A tyrosine on a helix late in the target's sequence marked one end of this site, which ran past a pair of glutamates to a loop near the N-terminus. The target was a predicted transcriptional regulator from Eubacteriales, and the binder a 69-residue miniprotein. All structures and outcomes here came from computation, and none from experiment.

Target sequence: MNFDSKIPIYLQLHNHFQKLILSGELAPGMPIPSFRKIASEAQVNTNTVQRAMISLVHEGLVGKETGKGYSVIKDQEKIMYRRQELVQYTTKQFLHAMKALGYDRQQIIEVVFQYSNDNSDYGFENRIPTKGKLAER

Starting binder: MSPIALKYLYSLLLIYSYSPEYDGEELVEDAREILESNNDEEGFKAFLKLYKKAKNPKDLKDLFFDEFI

In silico complex, binder last:
């Protein structure tokens, strides 16, 4: 992983695993990889990995059984609720960025529709409406 | 406040809002580390103002979201 030097490494690891859990890549109840394996792959010490996992336990996304390692929680409703909180954050930041570029509501909807189609078409210019110009005013 | 500081400060507030044990001094010091590492002393002063206004960690998270997110 590439870490930003201005942010505590444990928090960056936290967000990394949070995304894996909330996306379902780490399924409910799935065991978390060993701290040694995580530390080796991320090139950090195991104390940093432990701090990240403790923060995930505090957030309630990871559970620890006595005498066993860490695992993703089994409560899918809690995972869904936490995902919705991050969706709200991500959506608001996206809308702020688009509005800063001069996009109005209808232009934002149209771009999202064009870019997010199931075909994953990289011909984005071919799908931009002729009236997609921001300076029509 | 920079986009990366904003993202991780919000992540920090989410952690504390769900934590069964809350230590306000620890939260403030964690927020200080993020904002000082990003050279944002004014951002930290603004955070402290919200921290003092908030009734609990969930309230702080909501106030922060409404003001900065």
């Amino acid at each position: 992983m590439n870490f930003d030097s201005k942010i505590p490494i444990y928090l960056q690891l936290h967000n990394h695993f949070q995304k894996l859990i909330l996306s379902g890549e780490l399924a409910p109840g799935m065991p978390i990889p060993s701290f040694r394996k995580i530390a080796s792959e991320a090139q950090v010490n195991t104390n940093t990995v432990q701090r990240a996992m403790i923060s995930l336990v505090h957030e309630g996304l990871v559970g620890k059984e006595t005498g066993k390692g860490y695992s993703v929680i089994k409560d899918q409703e809690k995972i869904m609720y936490r995902r919705q909180e991050l969706v709200q954050y991500t959506t608001k930041q996206f809308l702020h960025a688009m509005k800063a570029l001069g996009y109005d509501r209808q232009q934002i909807i149209e771009v999202v529709f064009q870019y997010s189609n199931d075909n994953s078409d990289y011909g984005f210019e071919n799908r931009i409406p002729t009236k997609g110009k921001l300076a029509e005013r | 406040m920079s986009p990366i500081a904003l993202k991780y400060l919000y992540s920090l507030l989410l952690i504390y809002s769900y934590s069964p044990e809350y230590d306000g001094e620890e939260l403030v010091e964690d927020a200080r580390e993020i904002l000082e590492s990003n050279n944002d002393e004014e951002g930290f002063k603004a955070f402290l103002k919200l921290y003092k206004k908030a009734k609990n960690p969930k309230d702080l998270k909501d106030l922060f979201f409404d003001e900065f997110i």

That tyrosine, target Tyr89, lay against the binder's first and fourth helices and its tail. The first helix ran across the site, while the second covered the target's loop around Pro8. Each design was made from the best binder so far, called the template, and compared with it.

The first design had lysine in place of Leu6, tryptophan in place of Tyr18 and leucine in place of Asp30. On the target, Leu6 had grazed Tyr89 and Gln93, Tyr18 had met Glu59 and Arg82 and hydrogen-bonded to Glu85, and Asp30 had paired with Arg51. The edits greatly weakened predicted binding. No reliable pose emerged, though removing two polar links was a plausible cause.

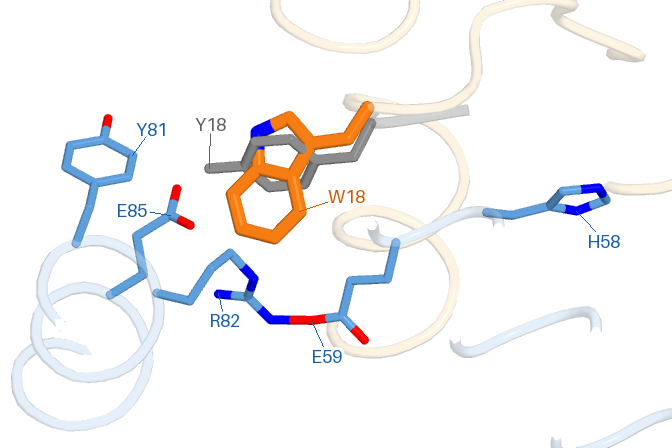
Tryptophan (orange) in place of Tyr18 (gray), overlaid on the template's pose, with target His58, Glu59, Tyr81, Arg82 and Glu85 (blue). Throughout, dashed lines are the polar contacts of just the one model drawn; the text counts only contacts that most of the models share.

Next came tryptophan in place of Tyr10, threonine in place of Leu14 and glycine in place of Ser37. The old residues had, respectively, rested on target Tyr89, brushed Glu85 and leaned on Lys6. The prediction: a better binder, which became the template. Trp10 stayed on target Tyr89 and Thr14 reached Glu59, while binder Glu26 gained a salt bridge to target Arg51 and binder Asp30 a hydrogen bond to target Tyr10. The helices may have settled more favorably.

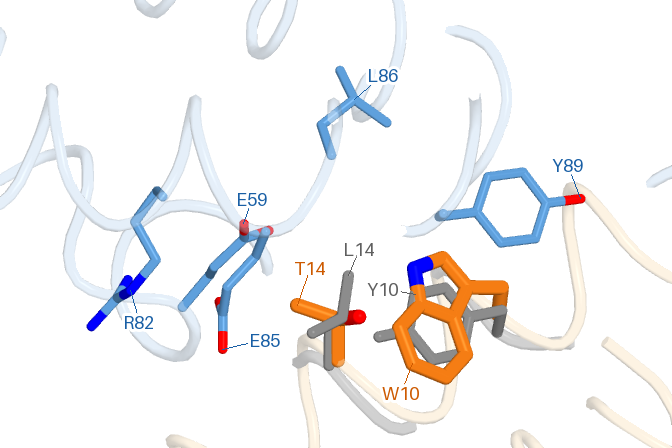
Threonine in place of Leu14 and tryptophan in place of Tyr10, near target Glu59, Glu85 and Tyr89.

The second helix then received aspartate in place of Glu26 and glutamate in place of Asp30. Both originals had paired with target Arg51, and Asp30 also with target Tyr10. Against the template, the modelled hold was about as firm. Glu30 kept both partners while Asp26 lost contact, suggesting that the bridge from position 26 was dispensable.

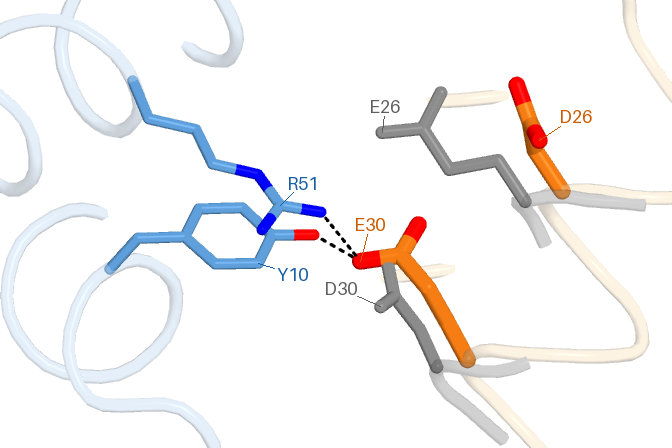
Glutamate in place of Asp30 and aspartate in place of Glu26, with target Tyr10 and Arg51.

Another design combined lysine in place of Leu6, phenylalanine in place of Tyr8 and valine in place of Ile34. Leu6 had skimmed target Tyr89 and Gln93, Tyr8 had nestled among Ile7, Leu11, Gln12 and Asn15, and Ile34 had covered Ile7 and Pro8. The set appeared highly detrimental to predicted binding. Phe8 kept its neighbors, but Val34 scarcely reached the loop and Lys6 only grazed target Tyr89. Thinner packing, the missing hydroxyl or the added charge could each have contributed.

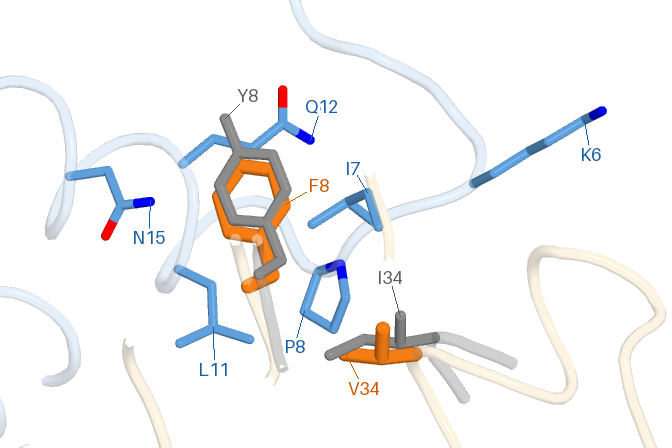
Phenylalanine in place of Tyr8 and valine in place of Ile34, with target Ile7, Pro8, Leu11 and Asn15.

Tyrosine in place of Trp10, which had rested on target Tyr89, restored the starting residue. Computed binding roughly paralleled the template's, and tryptophan stayed. Either ring reached Tyr89, so the earlier gain probably owed more to binder Thr14, Gly37 or both.

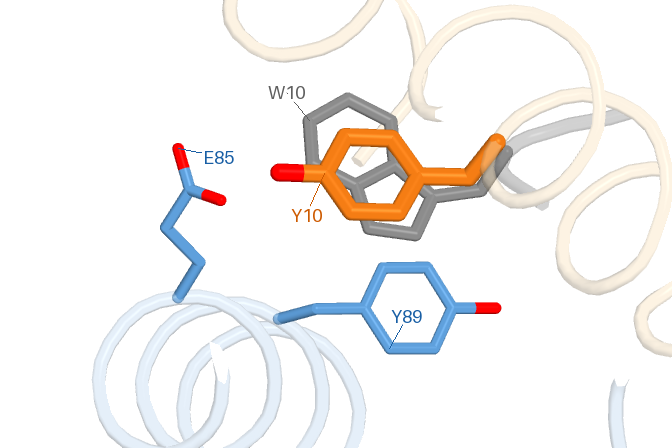
Tyrosine in place of Trp10, beside target Glu85 and Tyr89.

Isoleucine in place of Asp30 came with valine in place of Gly37 and glutamine in place of Phe65. Asp30 had bonded to target Tyr10 and Arg51, Gly37 had brushed Lys6, and Phe65 had lain against Lys92. Binding after these edits: sharply reduced, by prediction. Without a trustworthy pose the cause stayed uncertain, although isoleucine could supply neither of the acid's polar bonds.

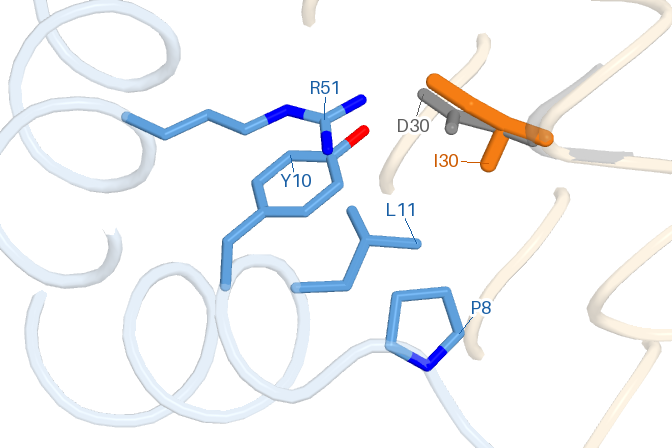
Isoleucine in place of Asp30, overlaid on the template's pose, with target Pro8, Tyr10, Leu11 and Arg51.

Proline in place of Asp30, the partner of target Tyr10 and Arg51, was paired with serine in place of Asn38, which had touched target Lys6. This weakened predicted binding. Pro30 only skimmed target Tyr10, and Ser38 had no lasting contact. Besides removing the charge, proline may have strained the second helix.

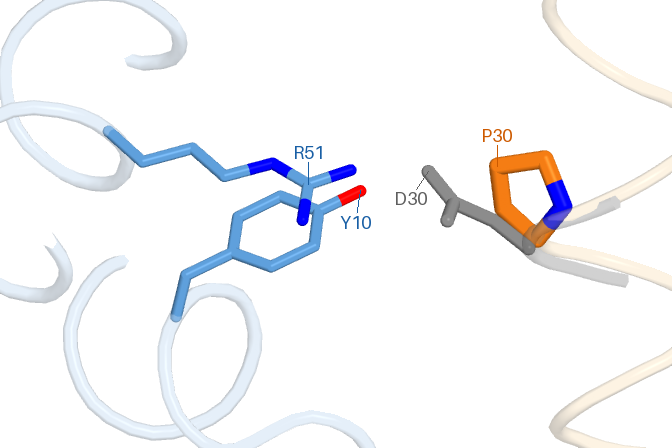
Proline in place of Asp30, facing target Tyr10 and Arg51.

At the binder's C-terminus, valine went in place of Ile69, which had lain against target Tyr89, Lys92 and Gln93. The computed result: a better binder, and the new template. Val69 kept those partners and the backbone hydrogen bond to Gln93, and binder Phe65 regained target Tyr89. The smaller side chain perhaps let this end seat more closely, though some packing elsewhere was lost.

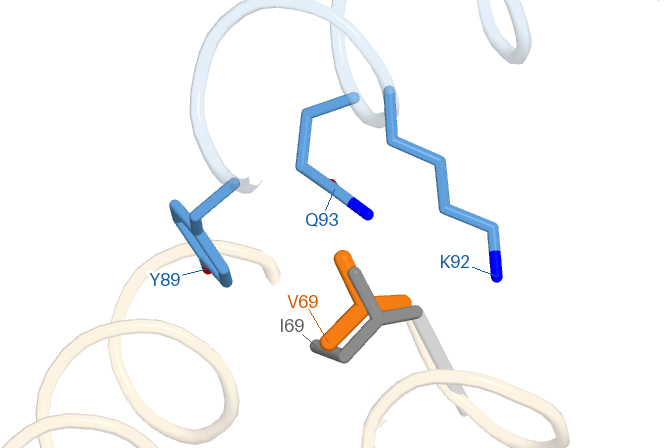
Valine in place of Ile69, with target Tyr89, Lys92 and Gln93.

The following design carried phenylalanine in place of Asn38, leucine in place of Phe44 and arginine in place of Lys61. Asn38 had touched target Lys6, Phe44 had no steady partner, and Lys61 had paired with target Glu85 near the like-charged Arg82. The predicted hold was firmer, and all three edits were kept. Phe38 spanned target Lys6 and Ile7, Leu44 stayed off the interface, and Arg61 kept the bridge without crowding Arg82. Added nonpolar contact or eased repulsion could have explained the gain.

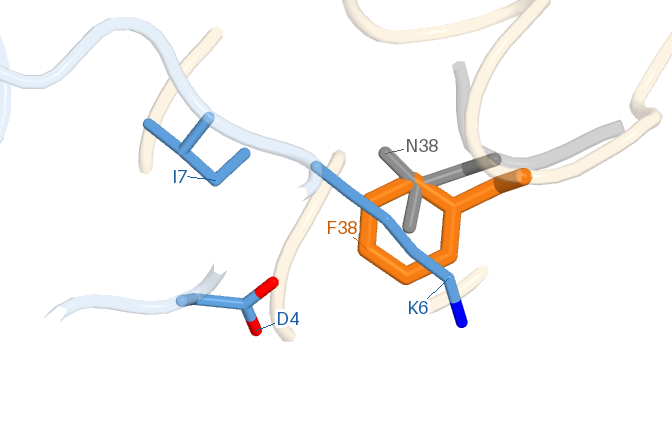
Phenylalanine in place of Asn38, near target Asp4, Lys6 and Ile7.

Isoleucine in place of Tyr8 changed the first-helix residue that sat among target Ile7, Leu11, Gln12 and Asn15. In the model it appeared severely detrimental to binding. Ile8 retained only the two nonpolar neighbors, and binder Asp30 lost its bridge to target Arg51. A short, branched side chain apparently could not span this patch as the ring had.

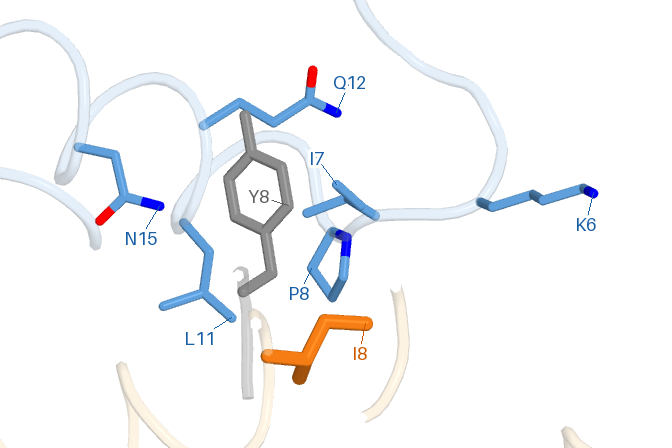
Isoleucine in place of Tyr8, with target Ile7, Leu11, Gln12 and Asn15.

Phenylalanine in place of Tyr8, on that same patch, was joined by phenylalanine in place of Tyr18 and glutamate in place of Ser19. Tyr18 had hydrogen-bonded to target Glu85, and Ser19 had touched His58. The design underperformed the template in predicted binding. Phe8 kept its neighbors and Glu19 gained a hydrogen bond to His58, but Phe18 lost Glu85. The missing hydroxyl at position 18 was a likely cause, though it was not tested alone.

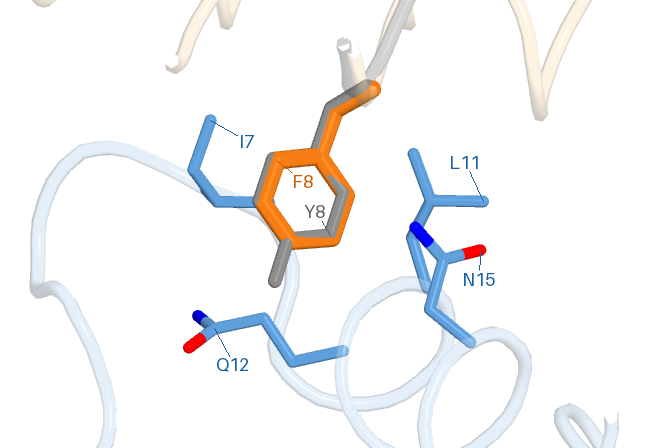
Phenylalanine in place of Tyr8, among target Ile7, Leu11, Gln12 and Asn15.

Tryptophan in place of Tyr8 offered a larger ring to target Ile7, Leu11, Gln12 and Asn15. Expected binding after the edit: reduced. Trp8 reached the same residues, but binder Ile4 slipped off target Ile7 and binder Leu6 off target Tyr89. The extra bulk may have nudged the first helix out of position.

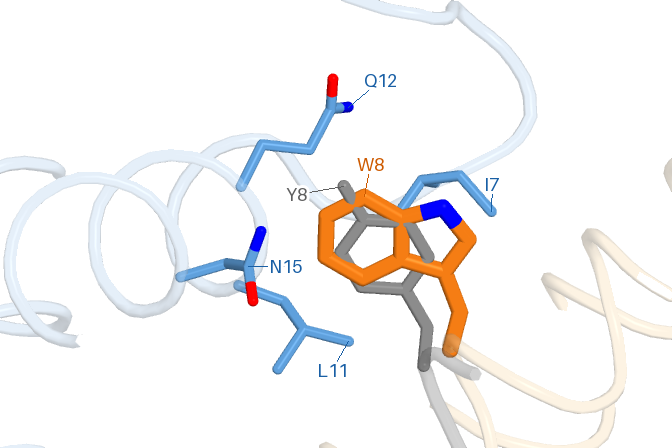
Tryptophan in place of Tyr8, against target Ile7, Leu11, Gln12 and Asn15.

Glutamate in place of Tyr8 was tried with leucine in place of Phe38, where both rings had bordered target Ile7. The pair weakened modelled binding. Glu8 hydrogen-bonded to target Asn15 but left Gln12, while Leu38 still met Lys6 and Ile7. The new bond probably did not repay the loss of aromatic surface and the placing of a charge beside nonpolar residues.

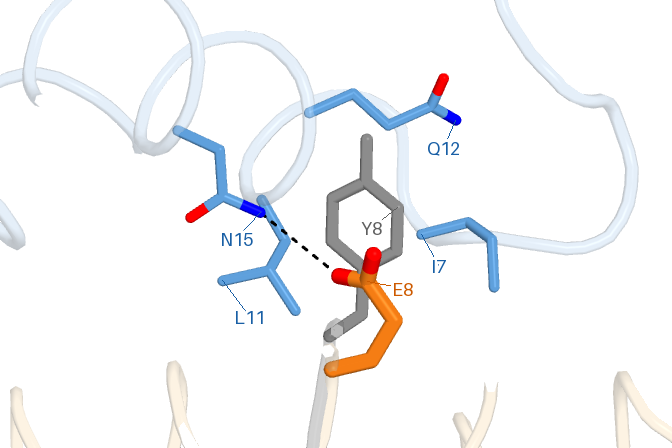
Glutamate in place of Tyr8, with target Ile7, Leu11, Gln12 and Asn15.

A further design had phenylalanine in place of Tyr8, aspartate in place of Tyr18 and arginine in place of Asp30. On the target, Tyr8 had covered the Leu11 patch, Tyr18 had met Glu59, Arg82 and Glu85, and Asp30 had bonded to Tyr10 and Arg51. The prediction: a far worse binder. No dependable pose was found. Repulsion was a reasonable suspect, since Asp18 would have faced glutamates and Arg30 another arginine.

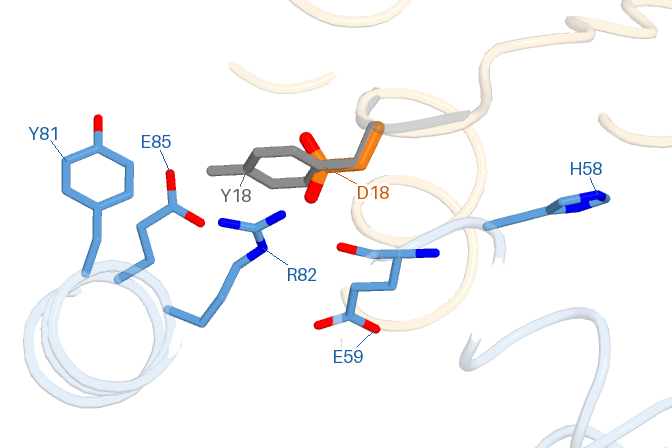
Aspartate in place of Tyr18, overlaid on the template's pose, with target Glu59, Arg82 and Glu85.

Lysine in place of Ile4 and glutamine in place of Glu33 both faced the target's loop, where Ile4 had touched Ile7 and Glu33 had brushed Lys6 and Pro8. Judged against the template, the computed hold was firmer, and this design replaced it. Lys4 formed a salt bridge with target Asp4, while Gln33 hydrogen-bonded to the backbone of target Ser5 and rested on Pro8. Either new polar link could have helped.

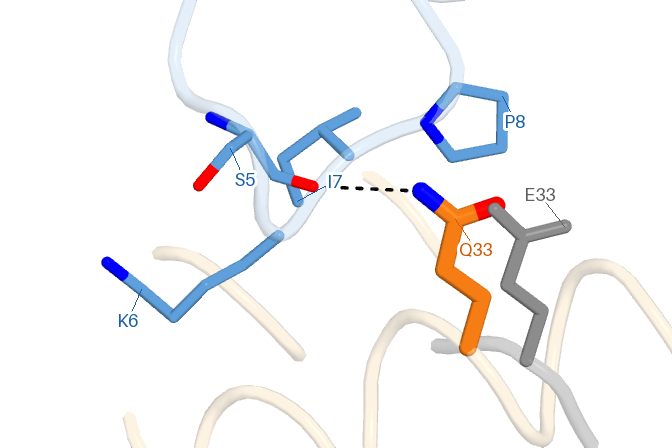
Glutamine in place of Glu33, beside target Ser5, Lys6, Ile7 and Pro8.

Then came phenylalanine in place of Leu6, tyrosine in place of Arg61 and tryptophan in place of Val69. Leu6 and Val69 had both pressed on target Tyr89 and Gln93, and Arg61 had paired with Glu85. Together the edits appeared strongly detrimental to predicted binding. Trp69 added a hydrogen bond to target His96, but Phe6 and Tyr61 made only glancing contact and the salt bridge vanished. The lost charge pair or a poor fit of the larger rings may have been responsible.

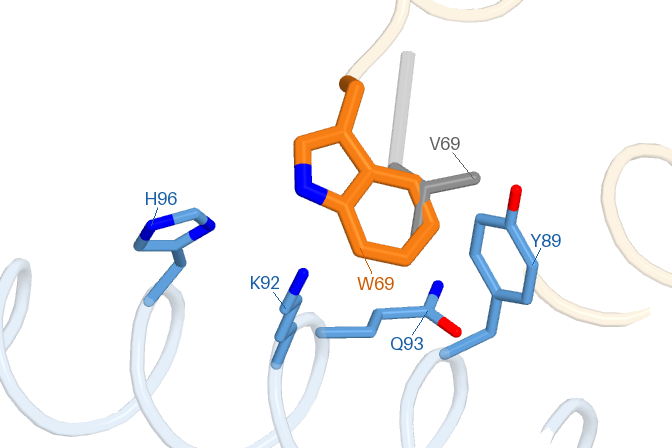
Tryptophan in place of Val69, with target Tyr89, Lys92, Gln93 and His96.

Glutamine in place of Leu6 was combined with lysine in place of Glu26 and serine in place of Asp30. On the target, Leu6 had covered Tyr89 and Gln93, Glu26 had grazed Arg51, and Asp30 had met Pro8 and hydrogen-bonded to Tyr10. Predicted binding fell short of the template's. Gln6 hydrogen-bonded to both of leucine's partners, but Lys26 had no steady contact and Ser30 hardly reached target Tyr10. Losses on the second helix may have outweighed the new bonds.

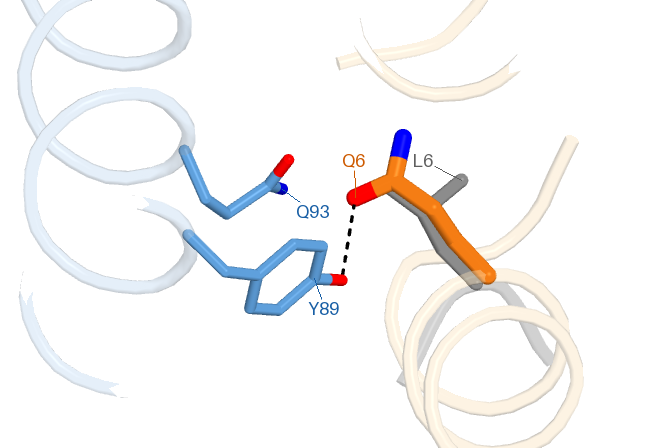
Glutamine in place of Leu6, next to target Tyr89 and Gln93.

The best design overall was the one that introduced Lys4 and Gln33, and it also carried Trp10, Thr14, Gly37, Phe38, Leu44, Arg61 and Val69. It was predicted to bind far better than the start, with a confidently modelled interface.

Final binder: MSPKALKYLWSLLTIYSYSPEYDGEELVEDARQILEGFNDEEGLKAFLKLYKKAKNPKDLRDLFFDEFV

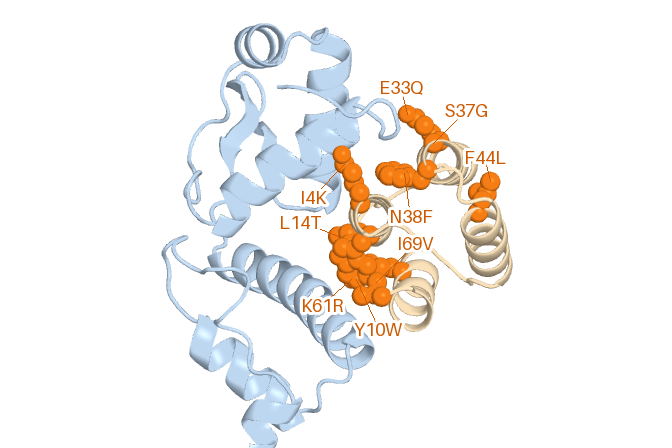
The final complex, with the target pale blue, the binder pale orange and side chains changed from the start as orange spheres.

The predictions favored a first helix anchored by two tyrosines. Binder Tyr8, on the patch around target Leu11 and Asn15, had the clearest support, since isoleucine and tryptophan each did worse as lone edits. Binder Tyr18 offered a ring and a hydroxyl to target Glu85, though it was only ever changed alongside other edits. Around target Tyr89, the models accepted tyrosine or tryptophan at binder position 10, retained leucine at 6 and phenylalanine at 65, and preferred valine to isoleucine at 69.

Near the target's N-terminal loop, they favored an acid at binder position 30, either aspartate or glutamate, within hydrogen-bonding reach of target Tyr10. Salt bridges to target Arg51 seemed less essential, as the best design had none. Grouped edits supported binder Lys4 opposite target Asp4, Gln33 against the loop's backbone, Phe38 over target Lys6 and Ile7, and Arg61 beside target Glu85. The predictions disfavored designs that replaced either anchoring tyrosine, removed the acid at 30, put lysine at 6 or brought larger rings to 6, 61 and 69 together, even when a new hydrogen bond came with the change.